User: The target is Cx9C motif-containing protein 4, a mitochondrial protein from Agaricales: MAQDFKDPPCQAQACDLQACLNKNTYKPEKCDQHLRNLYLCCQRMYQESSDGKVESTACPIPNVVERWLKDHGQLEPQSKK

The starting binder is an antibody Fv: VH: QVQLQESGAEVMKPGASVKISCKATGYTFTNYSLEWVKQRPGHGLEWIGEIDLSDRIVYYNEKFKGKATFTADTSSNTAYMQLSSLTSEDSAVYYCARSSHKSDYWGQGTTLTVSS VL: DIELTQSPATLSVTPGDSVSLSCRASQSVMFFLHWYQQKSHESPRLLIKYAKLHLSGIPSRFSGSGSGTDFTLSINSVETEDFGMYFCQQVFSDPETFGGGTKLEIK

Here is the predicted structure of the unmutated complex.
């Protein structure tokens, strides 16, 4: 088991979502904002990459992130809060 | 009520092409992606790909590039998948489904039989 | 491609039994895994999304657990209507992939 010097990008958002999923098993809509927060973090990570080679074990690949955000395209970035 | 209605079963000869339709009702067609899934015994379920109906961008499983082509007609709320150069390997049930991240509604499936 | 291995291939039970169906991914998909039921001659029906989220209208006897590479669908007190095929699906990476399925059948 290898340990990085820091957590992968967006791991905090992934952990928040996992906690939400554990707490709200029968209320799936309560985790929508946490899903949105993770996908927005992953999108930002990919957009800020200069060579497009960045990745994180907390993030689906760019195509998956893009499709999800398009399907929920009226979502606001949560980083401003 | 959300409904995806696929076109009827097809019997085709090798080398032909077929176009399967998926008509959506009960929701705003362009707000969701549609995905296509192949099912046959011994090979389970295979994701063919997805079309984003807001901008018509398509995502194909590399395995089906050159085999499948996705299109849509937003005036009739209908998505299409064309399969070309048919072989017996293409005999399967083909489903359309609303958004892979929510695949919460599926068409009834279209059975394709390719035989000589 | 991320391979999903479901086990067992067939699970024979009596109504009232509780069962667990396994899905193992060849690499981590975190919690980006969905569970489907498919009865004979029907389309798949989404039961659980994101490993654990129970959809409205799905009986509470179904529950999901796991993350990363090891996932479980549990059915408490199987009812006769539960017999059929169960598939897992990962949506972490393209191509999306499905497990080979577990057939739940009456003993």
């Amino acid at each position: 088991m290898a340990q990085d010097f820091k957590d992968p990008p967006c791991q905090a958002q992934a952990c928040d979502l996992q906690a939400c999923l554990n707490k709200n098993t029968y209320k799936p809509e309560k985790c929508d904002q946490h899903l949105r927060n993770l996908y927005l973090c992953c999108q930002r990570m990919y957009q800020e990459s200069s060579d497009g080679k960045v990745e994180s074990t907390a993030c689906p690949i760019p195509n998956v992130v893009e499709r999800w955000l398009k399907d929920h395209g009226q979502l606001e970035p949560q980083s401003k809060k | 009520q959300v409904q995806l209605q696929e076109s009827g079963a097809e019997v085709m000869k090798p080398g032909a092409s077929v176009k399967i339709s998926c008509k959506a009702t009960g929701y705003t067609f362009t707000n969701y992606s549609l995905e296509w899934v192949k099912q046959r015994p011994g090979h389970g379920l295979e994701w063919i790909g997805e079309i984003d109906l807001s901008d018509r961008i398509v995502y194909y499983n590399e395995k089906f590039k050159g085999k499948a082509t996705f299109t849509a007609d937003t005036s009739s709320n209908t998505a299409y998948m064309q399969l070309s150069s048919l072989t017996s390997e293409d005999s399967a049930v083909y489903y359309c489904a609303r958004s892979s991240h929510k695949s919460d509604y599926w068409g009834q499936g279209t059975t394709l039989t390719v035989s000589s | 491609d991320i391979e999903l291995t479901q086990s067992p291939a067939t699970l024979s039970v009596t109504p009232g039994d509780s069962v667990s169906l396994s899905c193992r991914a060849s690499q981590s998909v975190m919690f980006f895994l969905h569970w489907y039921q498919q009865k004979s001659h029907e389309s798949p029906r989404l039961l659980i999304k994101y490993a654990k989220l129970h959809l409205s209208g799905i009986p509470s006897r179904f529950s999901g657990s796991g993350s990363g590479t090891d996932f479980t669908l549990s059915i408490n007190s199987v009812e006769t209507e539960d017999f059929g095929m169960y598939f897992c699906q990962q949506v972490f990476s393209d191509p999306e992939t499905f497990g080979g399925g577990t057939k739940l059948e009456i003993k």

How does it sit on the target?

Reply: All structures and binding changes here come from computer prediction, not experiment. Numbering runs sequentially along each chain, not by an antibody scheme. The heavy chain meets the target helix bearing Arg67, Lys70 and Asp71. The light chain covers a hydrophobic patch around target Leu21, Leu35 and Tyr39, touches the loops at Thr25 and Pro60, and also reaches Arg67.

User: How does light-chain Phe32→Leu compare with the starting design, our template?

Reply: It falls short in predicted affinity. Phe32 rests against target Leu38, Tyr39 and Pro60, whereas the leucine design has no reliable pose. Leucine is also hydrophobic, but probably lacks the breadth to span this patch.

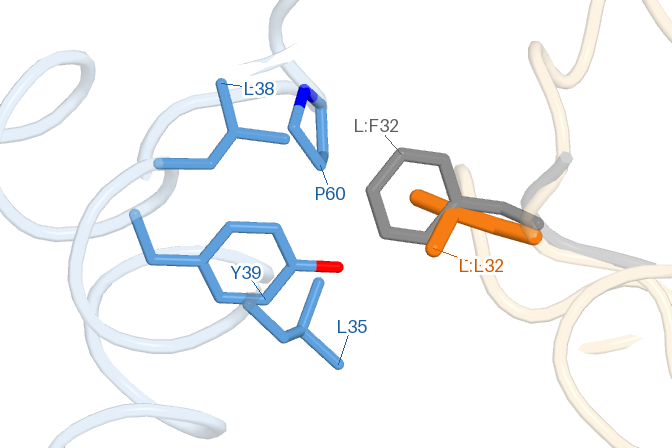
Light-chain Phe32→Leu near target Leu38, Tyr39 and Pro60, with the old side chain gray, the new one orange and target residues blue. Dashes in these pictures mark polar contacts in a single prediction; some don't hold up in repeat predictions, and the text doesn't count them.

User: True or false: heavy-chain His101→Asp costs some binding.

Reply: False; predicted binding is about the same, and the template stays. Histidine lies against target Trp68. Aspartate keeps that contact and adds a hydrogen bond to it, a gain perhaps offset by the cost of partly burying a charge.

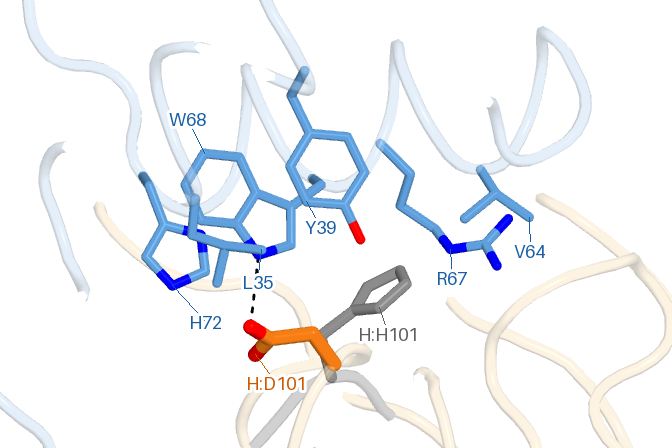
Heavy-chain His101→Asp beside target Arg67, Trp68 and His72.

User: Is light-chain His54→Asp an improvement?

Reply: No, it is a large predicted regression. His54 nestles against target Thr25 and Tyr26 and shares a backbone hydrogen bond with Thr25. With aspartate, the binder cannot be placed with confidence. The ring's packing may be what steadies that backbone pairing.

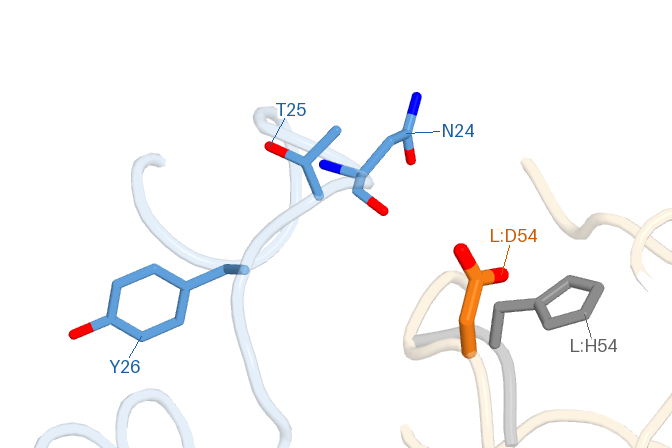
Light-chain His54→Asp beside target Asn24, Thr25 and Tyr26.

User: Does heavy-chain Asp52→Asn reduce the hold on the target?

Reply: No, the modelled hold becomes firmer, and this design becomes the template. Asp52 forms a salt bridge with target Lys70 but sits near the equally negative Asp71. Asparagine, neutral and similar in size, still leans on Lys70. Relieving the repulsion apparently outweighs losing the bridge.

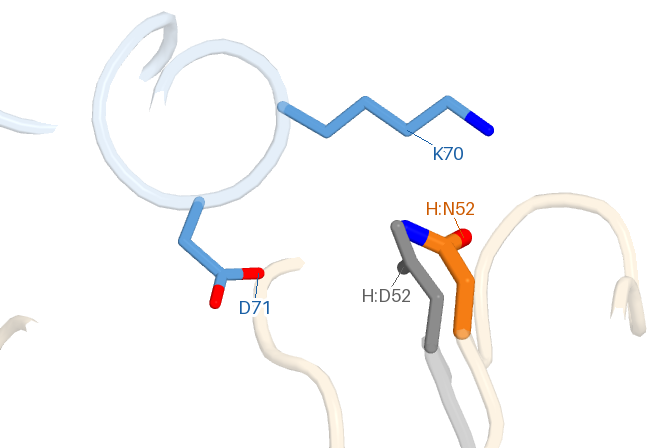
Heavy-chain Asp52→Asn beside target Lys70 and Asp71.

User: How does light-chain Asp94→Ser change engagement with the target?

Reply: It greatly weakens predicted engagement. Asp94 touches target Ile61 and forms a salt bridge with Arg67. Serine cannot supply that charge, which may explain why no dependable pose emerges.

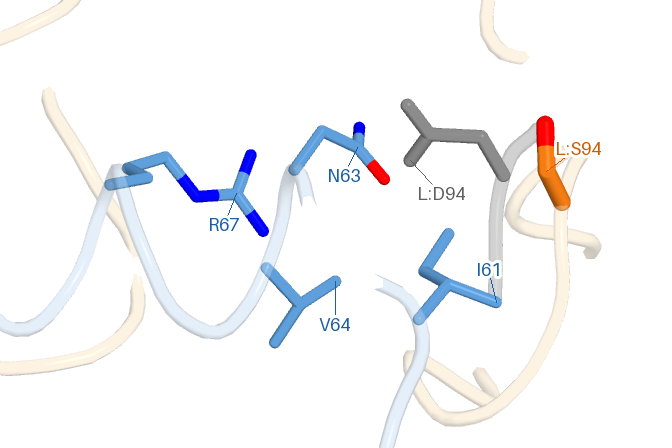
Light-chain Asp94→Ser near target Ile61 and Arg67.

User: How does light-chain Asp94→Tyr compare with the template?

Reply: It falls far short in computed affinity, again leaving the pose uncertain. Tyrosine offers more surface for target Ile61 but no charge for Arg67. With both a small and a large neutral residue faring badly, the salt bridge looks like the key, and Asp94 stays.

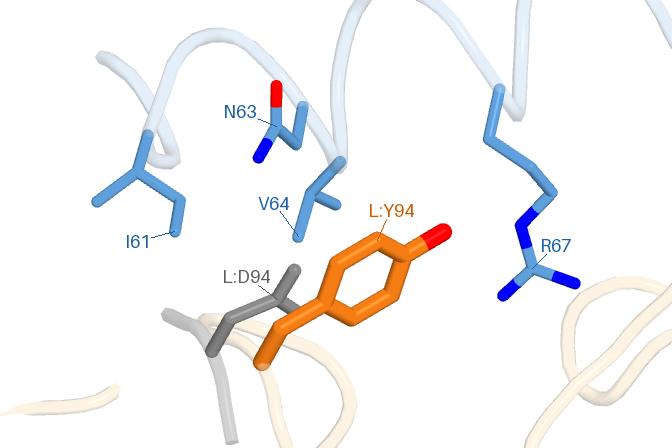
Light-chain Asp94→Tyr near target Ile61 and Arg67.

User: True or false: heavy-chain Lys102→Pro costs some binding.

Reply: False; it gains a great deal of predicted binding and becomes the template. Lysine lies against target His72, while proline makes no lasting contact. New contacts appear elsewhere in the heavy chain: Asn52 hydrogen-bonds to target Asp71, the Ser100 backbone bonds to His72, and His101 meets Arg67. Proline restricts the backbone, so it may hold CDR-H3 in a better-fitting shape.

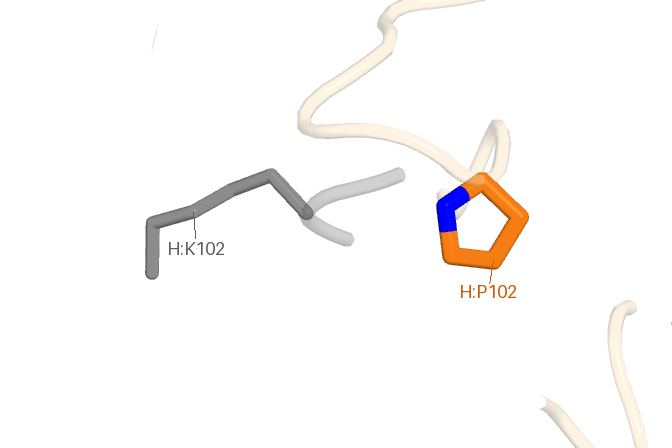
Heavy-chain Lys102→Pro, with the old binder overlaid on the new pose and no target residue near enough to draw.

User: Does light-chain Glu96→Asp improve binding?

Reply: No, the prediction is a regression. Glu96 forms a salt bridge with target Arg67, which aspartate only grazes. The charge is the same, but a side chain one carbon shorter seems unable to deliver it.

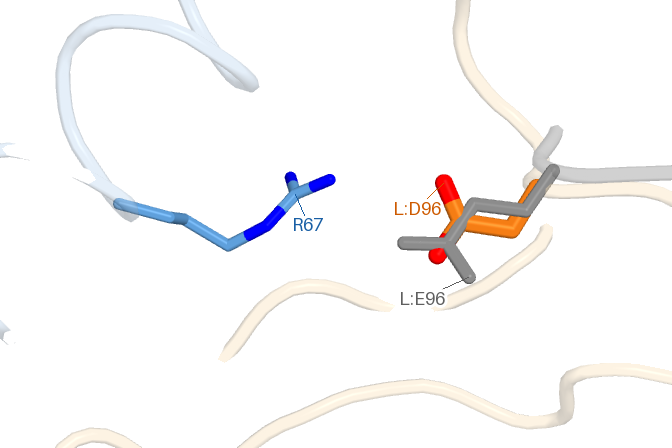
Light-chain Glu96→Asp beside target Arg67.

User: Does heavy-chain Asn52→Tyr loosen the hold?

Reply: Yes, the predicted hold is much reduced. Tyrosine keeps the contact with target Lys70, presses on Arg67 and bonds to its backbone, but gives up asparagine's hydrogen bond to Asp71. Heavy-chain Tyr59 also loses its bond to Lys70, and His101 its packing against Asp71. The bulky ring probably disrupts this polar network, so neutrality alone is not enough.

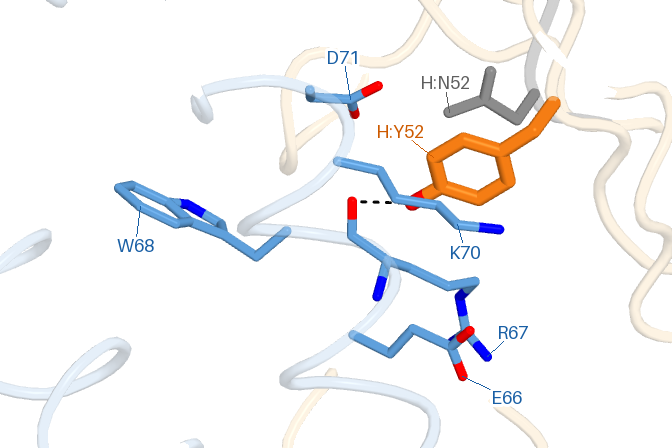
Heavy-chain Asn52→Tyr near target Arg67, Lys70 and Asp71.

User: What does light-chain Val91→Ile do to engagement?

Reply: It strengthens modelled engagement, and the template now includes it. Both side chains only brush target Val64, and heavy-chain His101 loses its packing against target Trp68, so the contacts do not explain the gain.

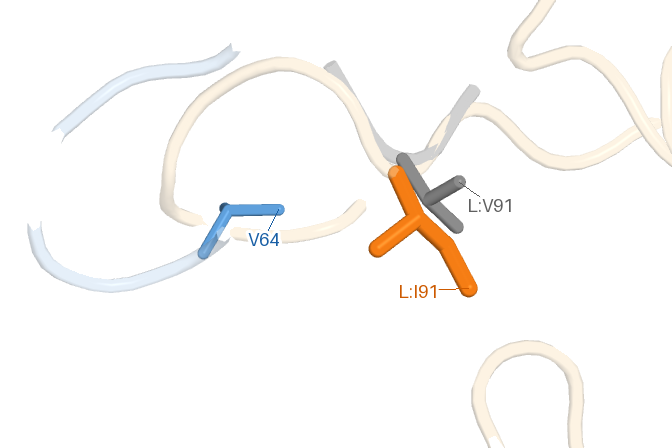
Light-chain Val91→Ile near target Val64.

User: How does light-chain Phe92→Tyr compare with the template?

Reply: It matches it closely in predicted affinity, so Phe92 stays. Both rings rest on target Cys59 and Pro60, with a backbone hydrogen bond to Ile61. Tyrosine adds a bond to the backbone of target Thr57, which light-chain Met30 now touches too. That bond may simply replace one to water.

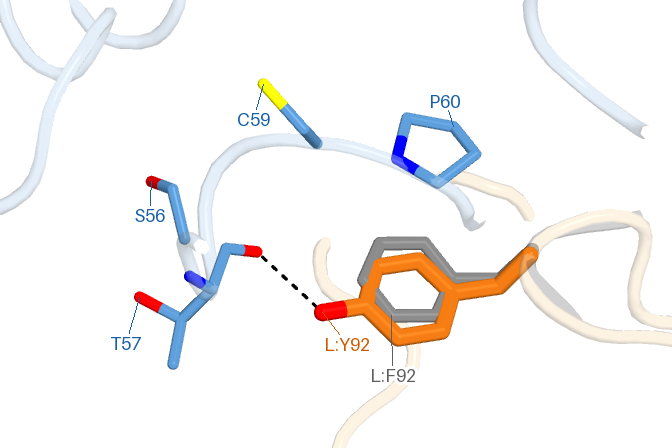
Light-chain Phe92→Tyr near target Thr57, Cys59 and Pro60.

User: True or false: light-chain Met30→Val sacrifices some binding.

Reply: False; binding is expected to be retained, though with no gain to carry forward. Methionine lies against target Ala58, while the shorter valine just skims Thr57 and Ala58. This contact seems to contribute little.

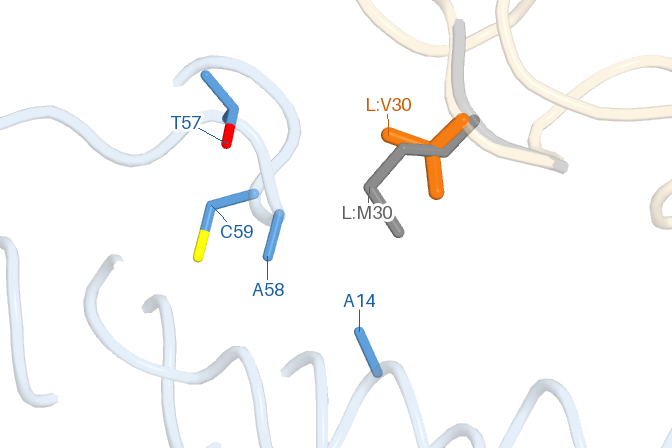
Light-chain Met30→Val near target Thr57 and Ala58.

User: Is heavy-chain Leu53→Ile an improvement?

Reply: No; predicted binding is neither better nor worse, and leucine stays. Neither isomer contacts the target consistently. Heavy-chain His101 regains its packing against target Trp68 while Asn52 loses its own against Lys70, shifts that may cancel.

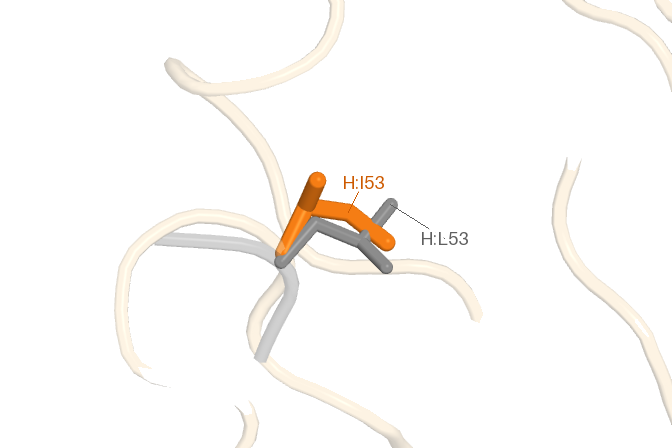
Heavy-chain Leu53→Ile, with no target residue near enough to draw.

User: Does heavy-chain Ser99→Leu reduce the hold?

Reply: Yes, the computed hold drops sharply. Serine only grazes target Asp71, and leucine has no stable target contact. Heavy-chain Ser100 gains packing against Asp71, and His101 against target His72. However, heavy-chain Ser33's backbone and His101 both lose hydrogen bonds to Asp71, and His101 leaves Arg67. The larger side chain probably pushes its neighbours out of position.

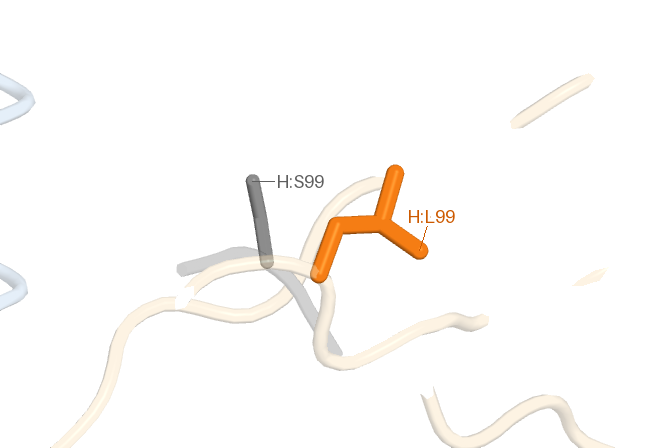
Heavy-chain Ser99→Leu, with no target residue within drawing range.

User: How does heavy-chain Glu50→Asp change engagement?

Reply: It leaves predicted engagement about unchanged, so Glu50 stays. Aspartate still touches target Arg67, but loses both the salt bridge to it and the unfavorable closeness to Asp71, plausibly an even trade. Heavy-chain His101 regains contact with target Trp68, while Tyr59 loses its bond to Lys70.

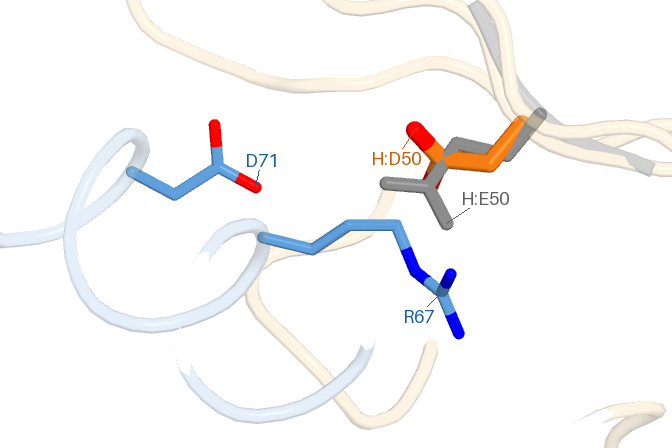
Heavy-chain Glu50→Asp beside target Arg67 and Asp71.

User: Which design is best overall?

Reply: The one combining heavy-chain Asp52→Asn and Lys102→Pro with light-chain Val91→Ile. It has a confidently modelled interface and far better predicted binding than the start: VH: QVQLQESGAEVMKPGASVKISCKATGYTFTNYSLEWVKQRPGHGLEWIGEINLSDRIVYYNEKFKGKATFTADTSSNTAYMQLSSLTSEDSAVYYCARSSHPSDYWGQGTTLTVSS VL: DIELTQSPATLSVTPGDSVSLSCRASQSVMFFLHWYQQKSHESPRLLIKYAKLHLSGIPSRFSGSGSGTDFTLSINSVETEDFGMYFCQQIFSDPETFGGGTKLEIK

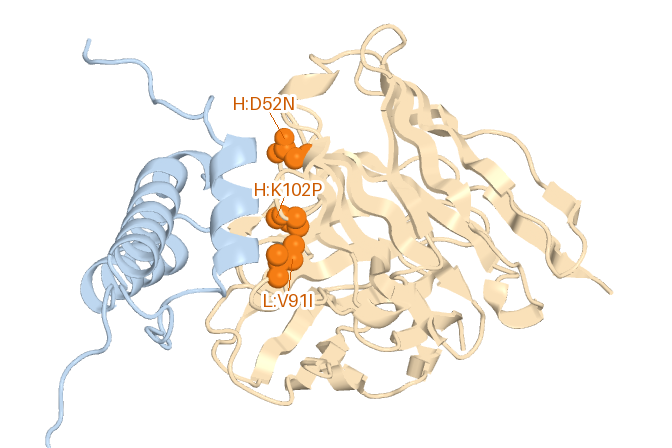
The final complex, with the target pale blue, the binder pale orange and side chains that differ from the start as orange spheres.

User: What does this target want from a binder?

Reply: The predictions favor acids that reach target Arg67, namely light-chain Asp94 and Glu96. They also favor rings at light-chain Phe32, against target Tyr39 and Pro60, and His54, against target Thr25 and Tyr26. Light-chain position 92 accepts either phenylalanine or tyrosine, and position 91 does better with isoleucine than valine.

Around target Lys70 and Asp71, they favor compact, neutral polar residues, heavy-chain Asn52 and Ser99, with Pro102 apparently shaping the loop. They count against a negative charge at heavy-chain 52, bulk at heavy-chain 52 or 99, and neutralizing light-chain Asp94 or shortening Glu96.